Designing a minibinder against acyl-coenzyme A thioesterase PaaI

The target was acyl-coenzyme A thioesterase PaaI from Megamonas hypermegale: MNKTYDDKSVSDYINHFYDDNPFTNHLGVDIISINEGKVSVALKIKHEHTNVYGIAHGGVIMSLCDMAMGAACLSMSKKVVTIDMNINIIKSIAQEDTALVKGCIIHNGKSTIVAECEVFNTAKKLCAKARGTFFVIGPIRQ

The starting binder was: GSKENRITIKIGYPLPKTGETELFIFRWDKDAGDDDIATLLTLIEFILEDDPDKEAVEEFKKEVERRVREKLAQ

Modelled complex:
Amino acid sequence: MNKTYDDKSVSDYINHFYDDNPFTNHLGVDIISINEGKVSVALKIKHEHTNVYGIAHGGVIMSLCDMAMGAACLSMSKKVVTIDMNINIIKSIAQEDTALVKGCIIHNGKSTIVAECEVFNTAKKLCAKARGTFFVIGPIRQ
Amino acid sequence: GSKENRITIKIGYPLPKTGETELFIFRWDKDAGDDDIATLLTLIEFILEDDPDKEAVEEFKKEVERRVREKLAQ
Repeated sequence: MNKTYDDKSVSDYINHFYDDNPFTNHLGVDIISINEGKVSVALKIKHEHTNVYGIAHGGVIMSLCDMAMGAACLSMSKKVVTIDMNINIIKSIAQEDTALVKGCIIHNGKSTIVAECEVFNTAKKLCAKARGTFFVIGPIRQ
Repeated sequence: GSKENRITIKIGYPLPKTGETELFIFRWDKDAGDDDIATLLTLIEFILEDDPDKEAVEEFKKEVERRVREKLAQ
């Protein structure tokens, strides 16, 4: 017997929003799990994601963090735009490894949301940490 | 991969501490193999690493793998 979803309309909105986004499709990013205020996204690092040294490009890592934190905001039923993000990239992620990004909400404000995320490789090593501020532009149910 | 060639599975996992359901969404290309499935199971274990019910996590991983392999065989 299949387990039931918590809020199908919210998860369907998040899937539609990211599935139709040309940038996320170009990168090949997938949302892996959704819970209220927490999401995980993943990307297998392919050749097109690498920098000149053959490891995941810093811009790709930054994009994953933005997507994870933005999706965490959407999981709170709020549409957002990014205002600010700070990131520290601690460990490289090799081609053919997978980046897993765990995003969560720190502060769910009326006008602004603060979120953070951590990036791991498949060996569970911390590769990056980011925090961002997002501006609320409306609810997802309009 | 193109959206036409991707397989999607949506499955919920009930979290024992809160009673909330964590929704898992798995997408892969139809040419995915054993290494991709192994990676998926590793990600599930990592996402659910704080769940005290390890038997439930293992049962969930088995069910996800079963569904993925069934879809890949279609």

All structures and binding outcomes described here were predicted by computer rather than measured.

The first design combined G12M and F24E, and the predicted effect was strongly negative. Binder Phe24, on strand 2, had rested against target Ser33, while binder Gly12 had no stable partner. The edited binder could not be placed reliably. Trading an aromatic ring for a charge may have spoiled the strand's fit, but the methionine could also have contributed.

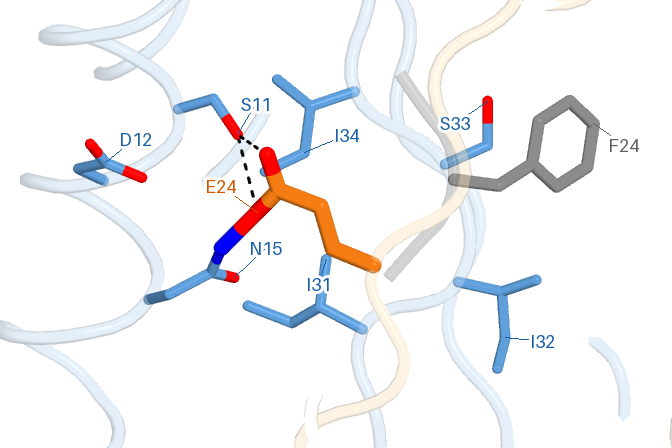
F24E near target Ile32, Ser33 and Ile34, with the old side chain gray, the new one orange and target residues blue. These views use one predicted model apiece and draw its polar contacts as dashes; only those that persist from model to model count as bonds in the text.

K10E, made again on the starting binder, had a neutral predicted effect. Binder Lys10 had formed a salt bridge with target Asp12, whereas the glutamate only grazed target Val10 and Ile14. Meanwhile, binder Lys3 replaced Arg27 as the partner of target Asp19. The Asp12 bridge appeared dispensable.

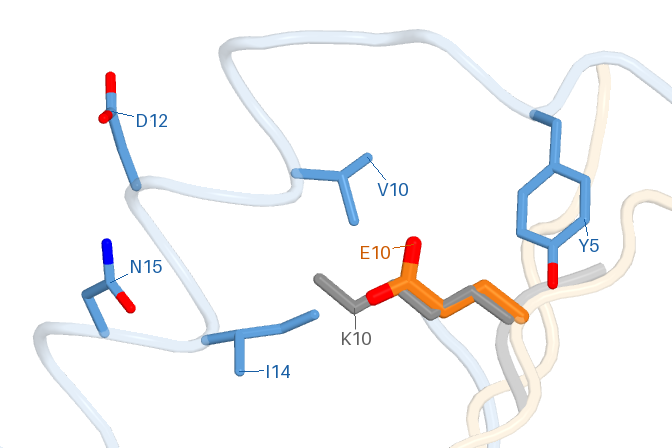
K10E beside target Val10, Asp12 and Ile14.

Pairing K10E with T21I also left the prediction about level with the start. Binder Glu10 gave up the salt bridge and lay against target Val10, near the like charge of Asp7. Binder position 21 moved from target Asp6 to Asn2 and Lys3, with no net benefit from these exchanges.

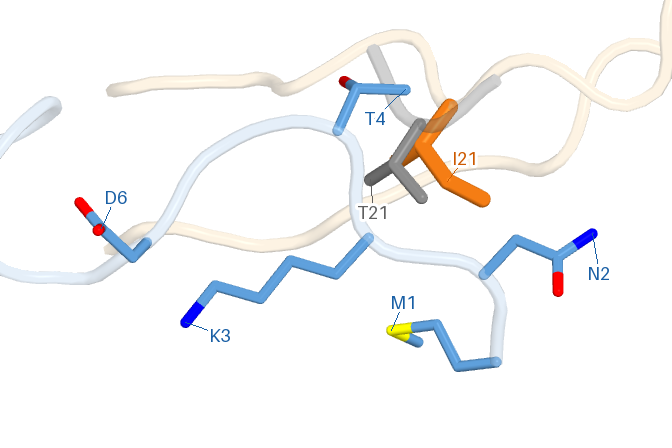
T21I with target Asn2, Lys3 and Asp6.

E20F made no appreciable predicted difference. Binder Glu20 had hydrogen-bonded to target Asn35, which a phenyl ring cannot do, and the ring found only glancing contacts. A new hydrogen bond from binder Arg27 to the backbone of target Ile31 may have offset the loss.

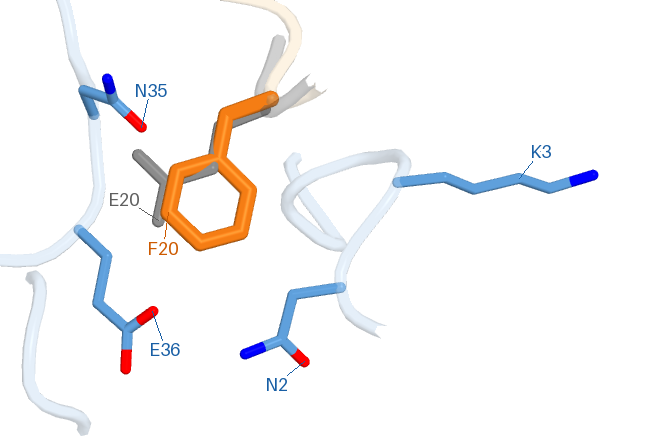
E20F near target Lys3, Asn35 and Glu36.

For T21I alone, the predicted effect was again neutral. The binder's threonine had touched target Asp6, and the isoleucine leaned on target Tyr5 instead. An aromatic neighbour suits a nonpolar side chain, but this pairing evidently added little.

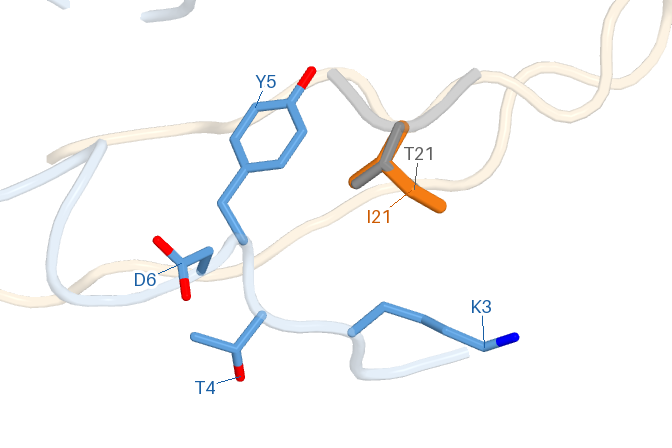
T21I beside target Tyr5 and Asp6.

E20N with L43K had a large negative predicted effect, and no dependable binding arrangement emerged. Binder Leu43, on helix 1, had made a hydrophobic contact with target Leu100. Burying a charge there would be costly, and position 20 had already tolerated losing its hydrogen bond, so lysine was the likelier cause, although it was not tested alone.

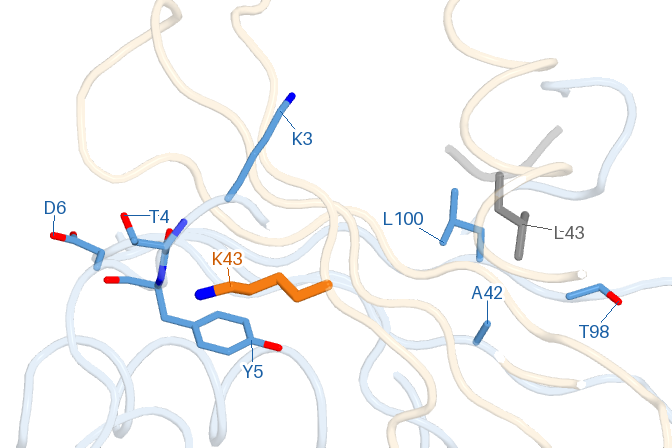
L43K laid onto the earlier design's pose, near target Ala42, Thr98 and Leu100.

L43Y and R67A together were predicted to be neutral. Binder Tyr43 kept the contact with target Leu100 and also reached Ile32 and Ala42, while binder Phe26, Phe46 and Ile47 each lost some packing. The site seemed to accept a large uncharged ring at its neighbours' expense. Binder position 67, on helix 2, had no lasting target contact in either form.

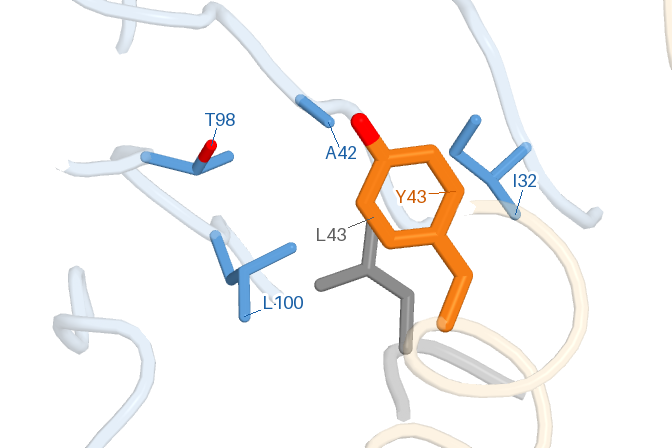
L43Y among target Ile32, Ala42, Thr98 and Leu100.

Combining K10Q and R27H changed the prediction little, so the start remained the best design so far. Binder Gln10 touched target Val10 in place of the bridge to Asp12. Binder His27 lay against target Ile14 and Tyr18, replacing arginine's polar links to Asn15 and Asp19. The new packing may have roughly repaid the lost polar interactions.

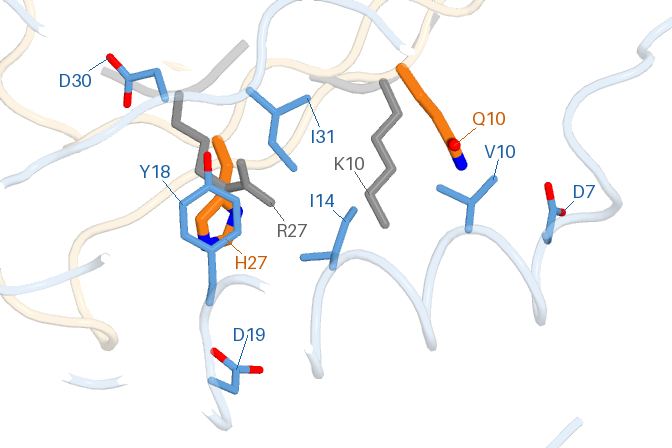
R27H and K10Q with target Val10, Ile14, Tyr18 and Asp19.

The predicted effect of E22Y was strongly positive, making this the best design so far. Binder Glu22 had hydrogen-bonded to target Ser33 and touched Asn35, and tyrosine kept only the Asn35 contact. Elsewhere, binder Arg27 gained a backbone hydrogen bond with target Asp30, binder Arg6 bonded to the backbone of target Gly28, and binder Phe26 moved from target Ile32 to Ile31. The gain may therefore have come from longer strand pairing more than from the ring's own contacts.

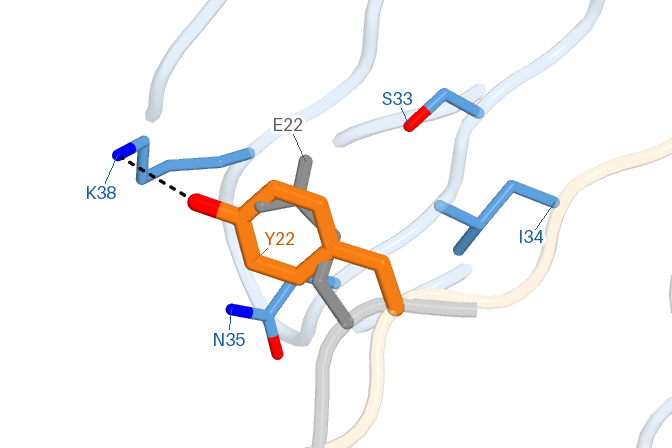
E22Y beside target Ser33 and Asn35.

Adding L43I to the Tyr22 design had a negative predicted effect. Both side chains touched target Ile31, Thr98 and Leu100, so the contacts did not explain the loss. Isoleucine branches closer to the backbone and may have fitted this helical position less comfortably.

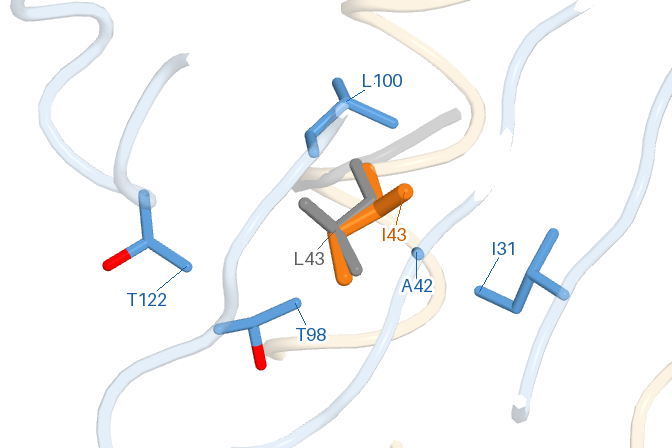
L43I against target Ile31, Thr98 and Leu100.

K10E, G12E and Y22E together gave a strongly negative predicted effect. Binder Glu10 gained a salt bridge with target Lys8 but sat near the like charge of Asp12, and binder Glu12 found no steady partner. Binder Glu22 regained its bond to target Ser33, while the binder shifted and lost the hydrogen bonds that had accompanied tyrosine. Added negative charge may have suited this acidic surface poorly, though no single edit could be blamed.

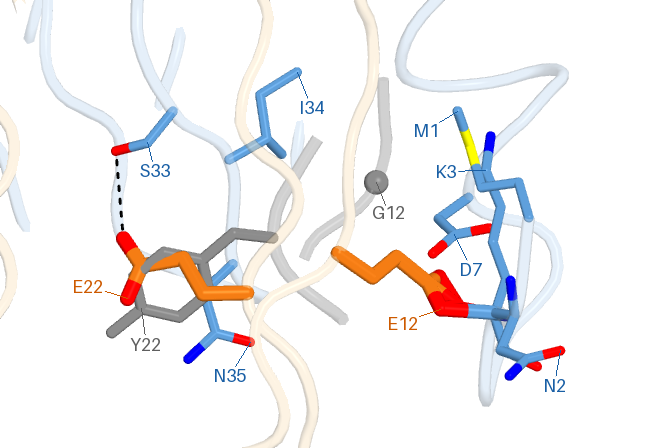
Y22E and G12E with target Lys3, Asp7, Ser33 and Asn35.

With R6G and R67Q, the predicted effect was negative. Binder Arg6 had formed a salt bridge with target Asp30 and a hydrogen bond to the backbone of Gly28. Glycine kept neither, and it also tends to loosen strands. Since binder position 67 again had no regular partner, R6G was the more plausible cause.

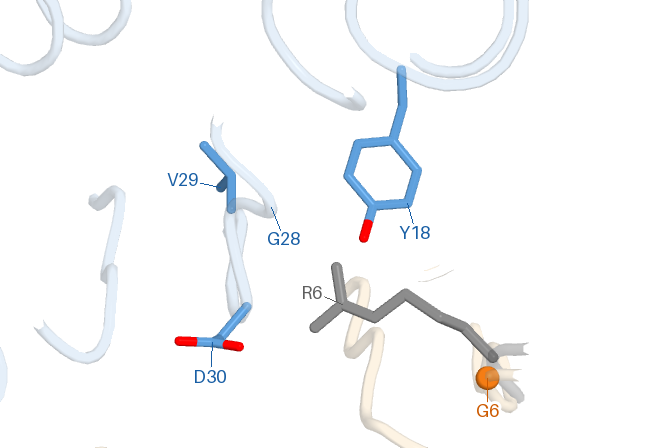
R6G near target Gly28 and Asp30.

The design carrying K3R, I25V and D36K also had a negative predicted effect. Binder Asp36 had paired with target Lys44, and lysine turned that attraction into a meeting of like charges, a likely source of the loss. Binder Val25 preserved the backbone bond to target Ile32 and touched Ile14 and Tyr18, while binder position 3 held no stable contact before or after.

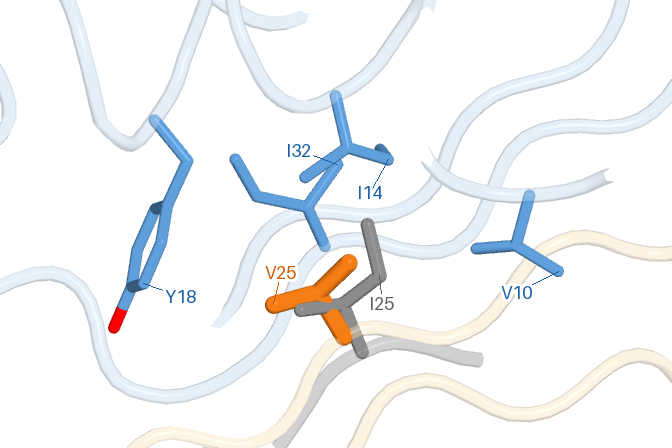
I25V with target Ile14, Tyr18 and Ile32.

G12P, Y22E and L43E produced a large negative predicted effect, leaving the binder's placement uncertain. As with lysine earlier, a charge replaced binder Leu43, which here had nestled against target Ile31, Thr98 and Leu100. However, proline could also have disrupted strand 1, and removing the tyrosine may have added to the damage.

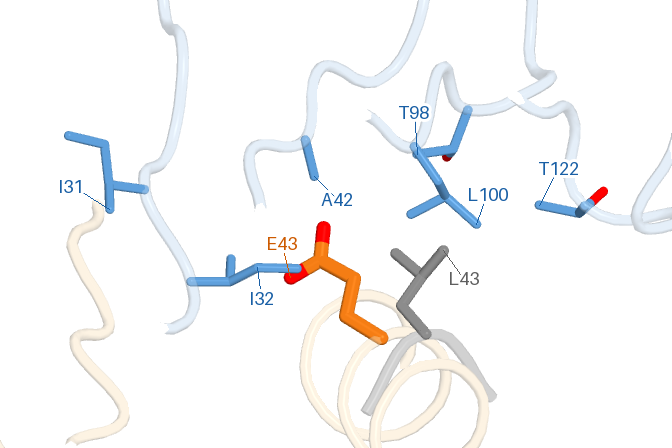
L43E near target Ile31, Thr98 and Leu100.

For Y22E, L40A and F46I together, the predicted effect was positive, and all three were carried forward in the new best design so far. Binder Ile46 retained packing with target Leu100, Phe120 and Lys124 and a backbone hydrogen bond to Lys102. Binder Ala40 lost leucine's contact with target Ile31, and binder Glu22 bonded to target Ser33 again. The binder shifted, giving up the hydrogen bonds gained with tyrosine. Smaller helix side chains may have allowed a better seating, but their contributions were not separated.

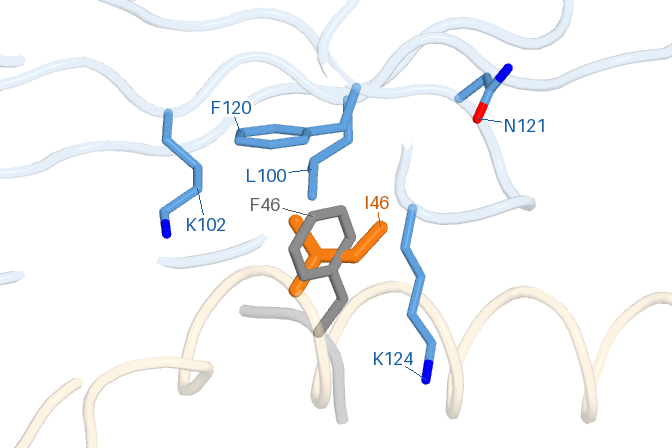
F46I among target Leu100, Lys102, Phe120 and Lys124.

On this new background, I47Y had a strongly negative predicted effect. Binder Ile47 had fitted against target Ile32, Ser33, Ser40 and Leu100, whereas tyrosine kept only Ser40. The binder moved, and its Glu20 lost the hydrogen bond to target Asn35. The ring was probably too bulky for this space.

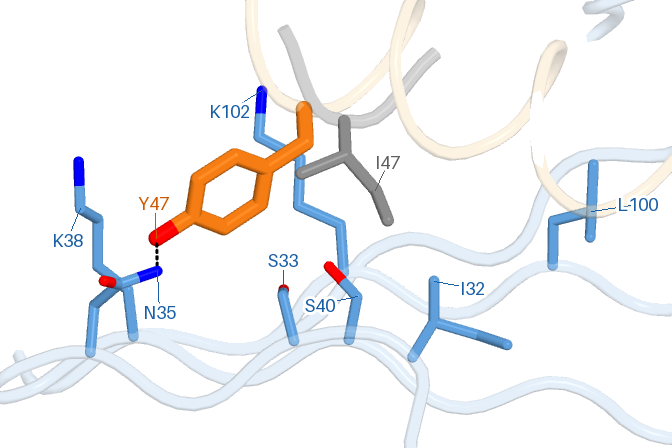
I47Y with target Ile32, Ser33, Ser40 and Leu100.

The predicted effect of I25H with I46L was negative. Binder His25 kept the backbone bond to target Ile32 but exchanged hydrophobic contact with Ile34 for a hydrogen bond to Asn15. Binder Leu46 had the same partners as isoleucine. Either a more polar strand residue or a subtle change of shape on the helix could have been responsible.

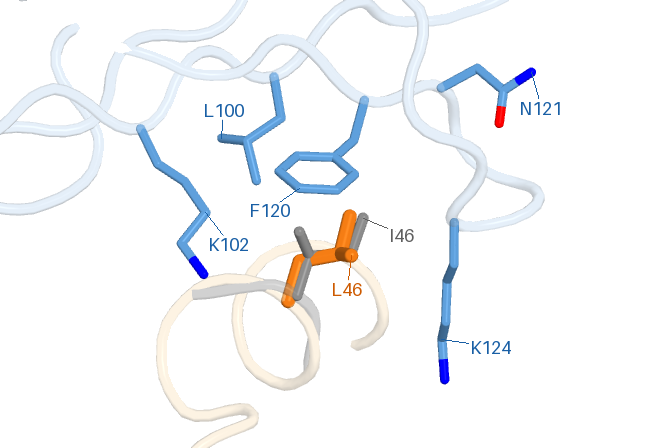
I46L beside target Leu100, Phe120 and Lys124.

P16S and W28L had a positive predicted effect, and both joined the best design so far. Neither binder position, 16 in a loop or 28 on strand 2, steadily touched the target before or after. Binder Phe26 even lost its contact with target Ile32, and binder Glu49 its bridge to target Lys102. The contacts did not account for the gain, which may have arisen within the binder's own fold.

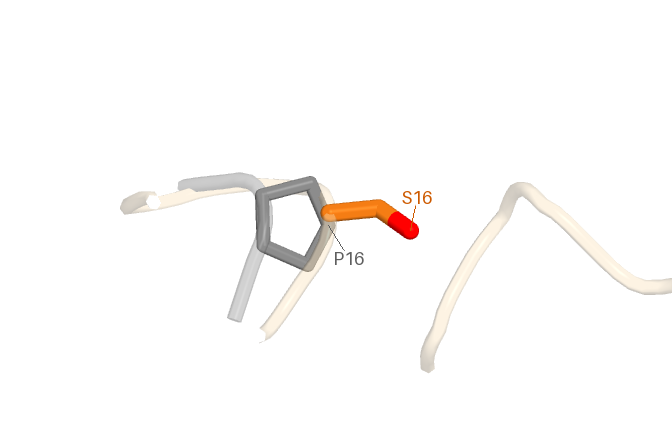
P16S, with no target residue close enough to be drawn.

Together, E20S, T21K and I46F had a strongly negative predicted effect. Binder Ser20 kept the bond to target Asn35 without placing a like charge beside Glu36, binder Lys21 only brushed the target, as threonine had, and binder Phe46 kept isoleucine's partners. These local contacts explained little. Binder Thr39 and Thr42, however, lost packing with target Thr98 and Lys124, respectively, so the larger ring may have held the helix away.

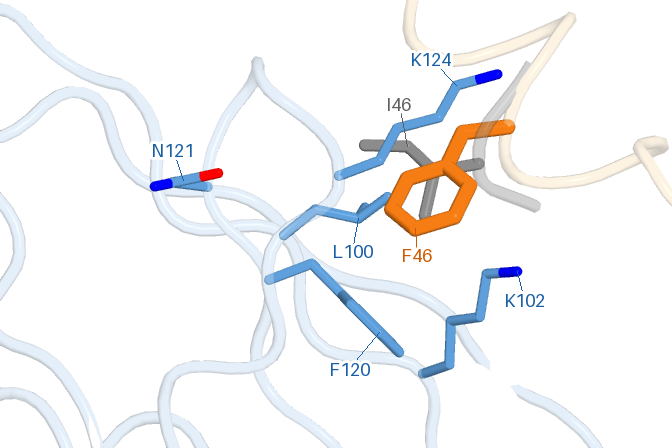
I46F beside target Leu100, Phe120 and Lys124.

The best design overall carried P16S, W28L, L40A and F46I, with position 22 back at glutamate, and its predicted binding was far better than the start's: GSKENRITIKIGYPLSKTGETELFIFRLDKDAGDDDIATALTLIEIILEDDPDKEAVEEFKKEVERRVREKLAQ

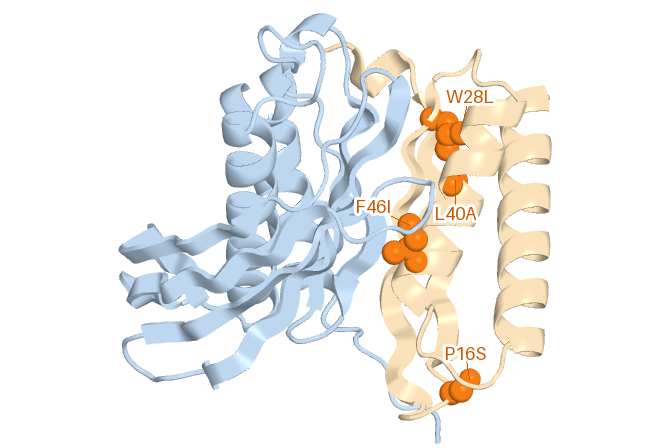
The whole final complex, with the target pale blue, the binder pale orange and side chains that differ from the start as orange spheres.

The predictions favored a binder that paired a strand with the target and set a helix beside it. On the strand, binder Leu23 and Ile25 made backbone hydrogen bonds with target Ile34 and Ile32, while binder Glu20, Glu22 and Phe24 covered target Ser33 and Asn35. Tyrosine at position 22 helped greatly with the original helix but was not tried with the edited one. Positive side chains at binder positions 3, 6 and 27 met target Asp19 and Asp30, and Arg6 seemed the most worth keeping.

On the helix, the predictions favored medium-sized hydrophobic side chains, Leu43, Ile46 and Ile47, against the patch formed by target Ile32, Leu100 and Phe120, with binder Thr39, Thr42 and Glu45 at its rim. Single edits argued against isoleucine at binder position 43 and especially tyrosine at 47. Combined edits suggested, less certainly, avoiding a charge at 43, glutamate at 24, histidine at 25, lysine at 36 and replacements for Gly12.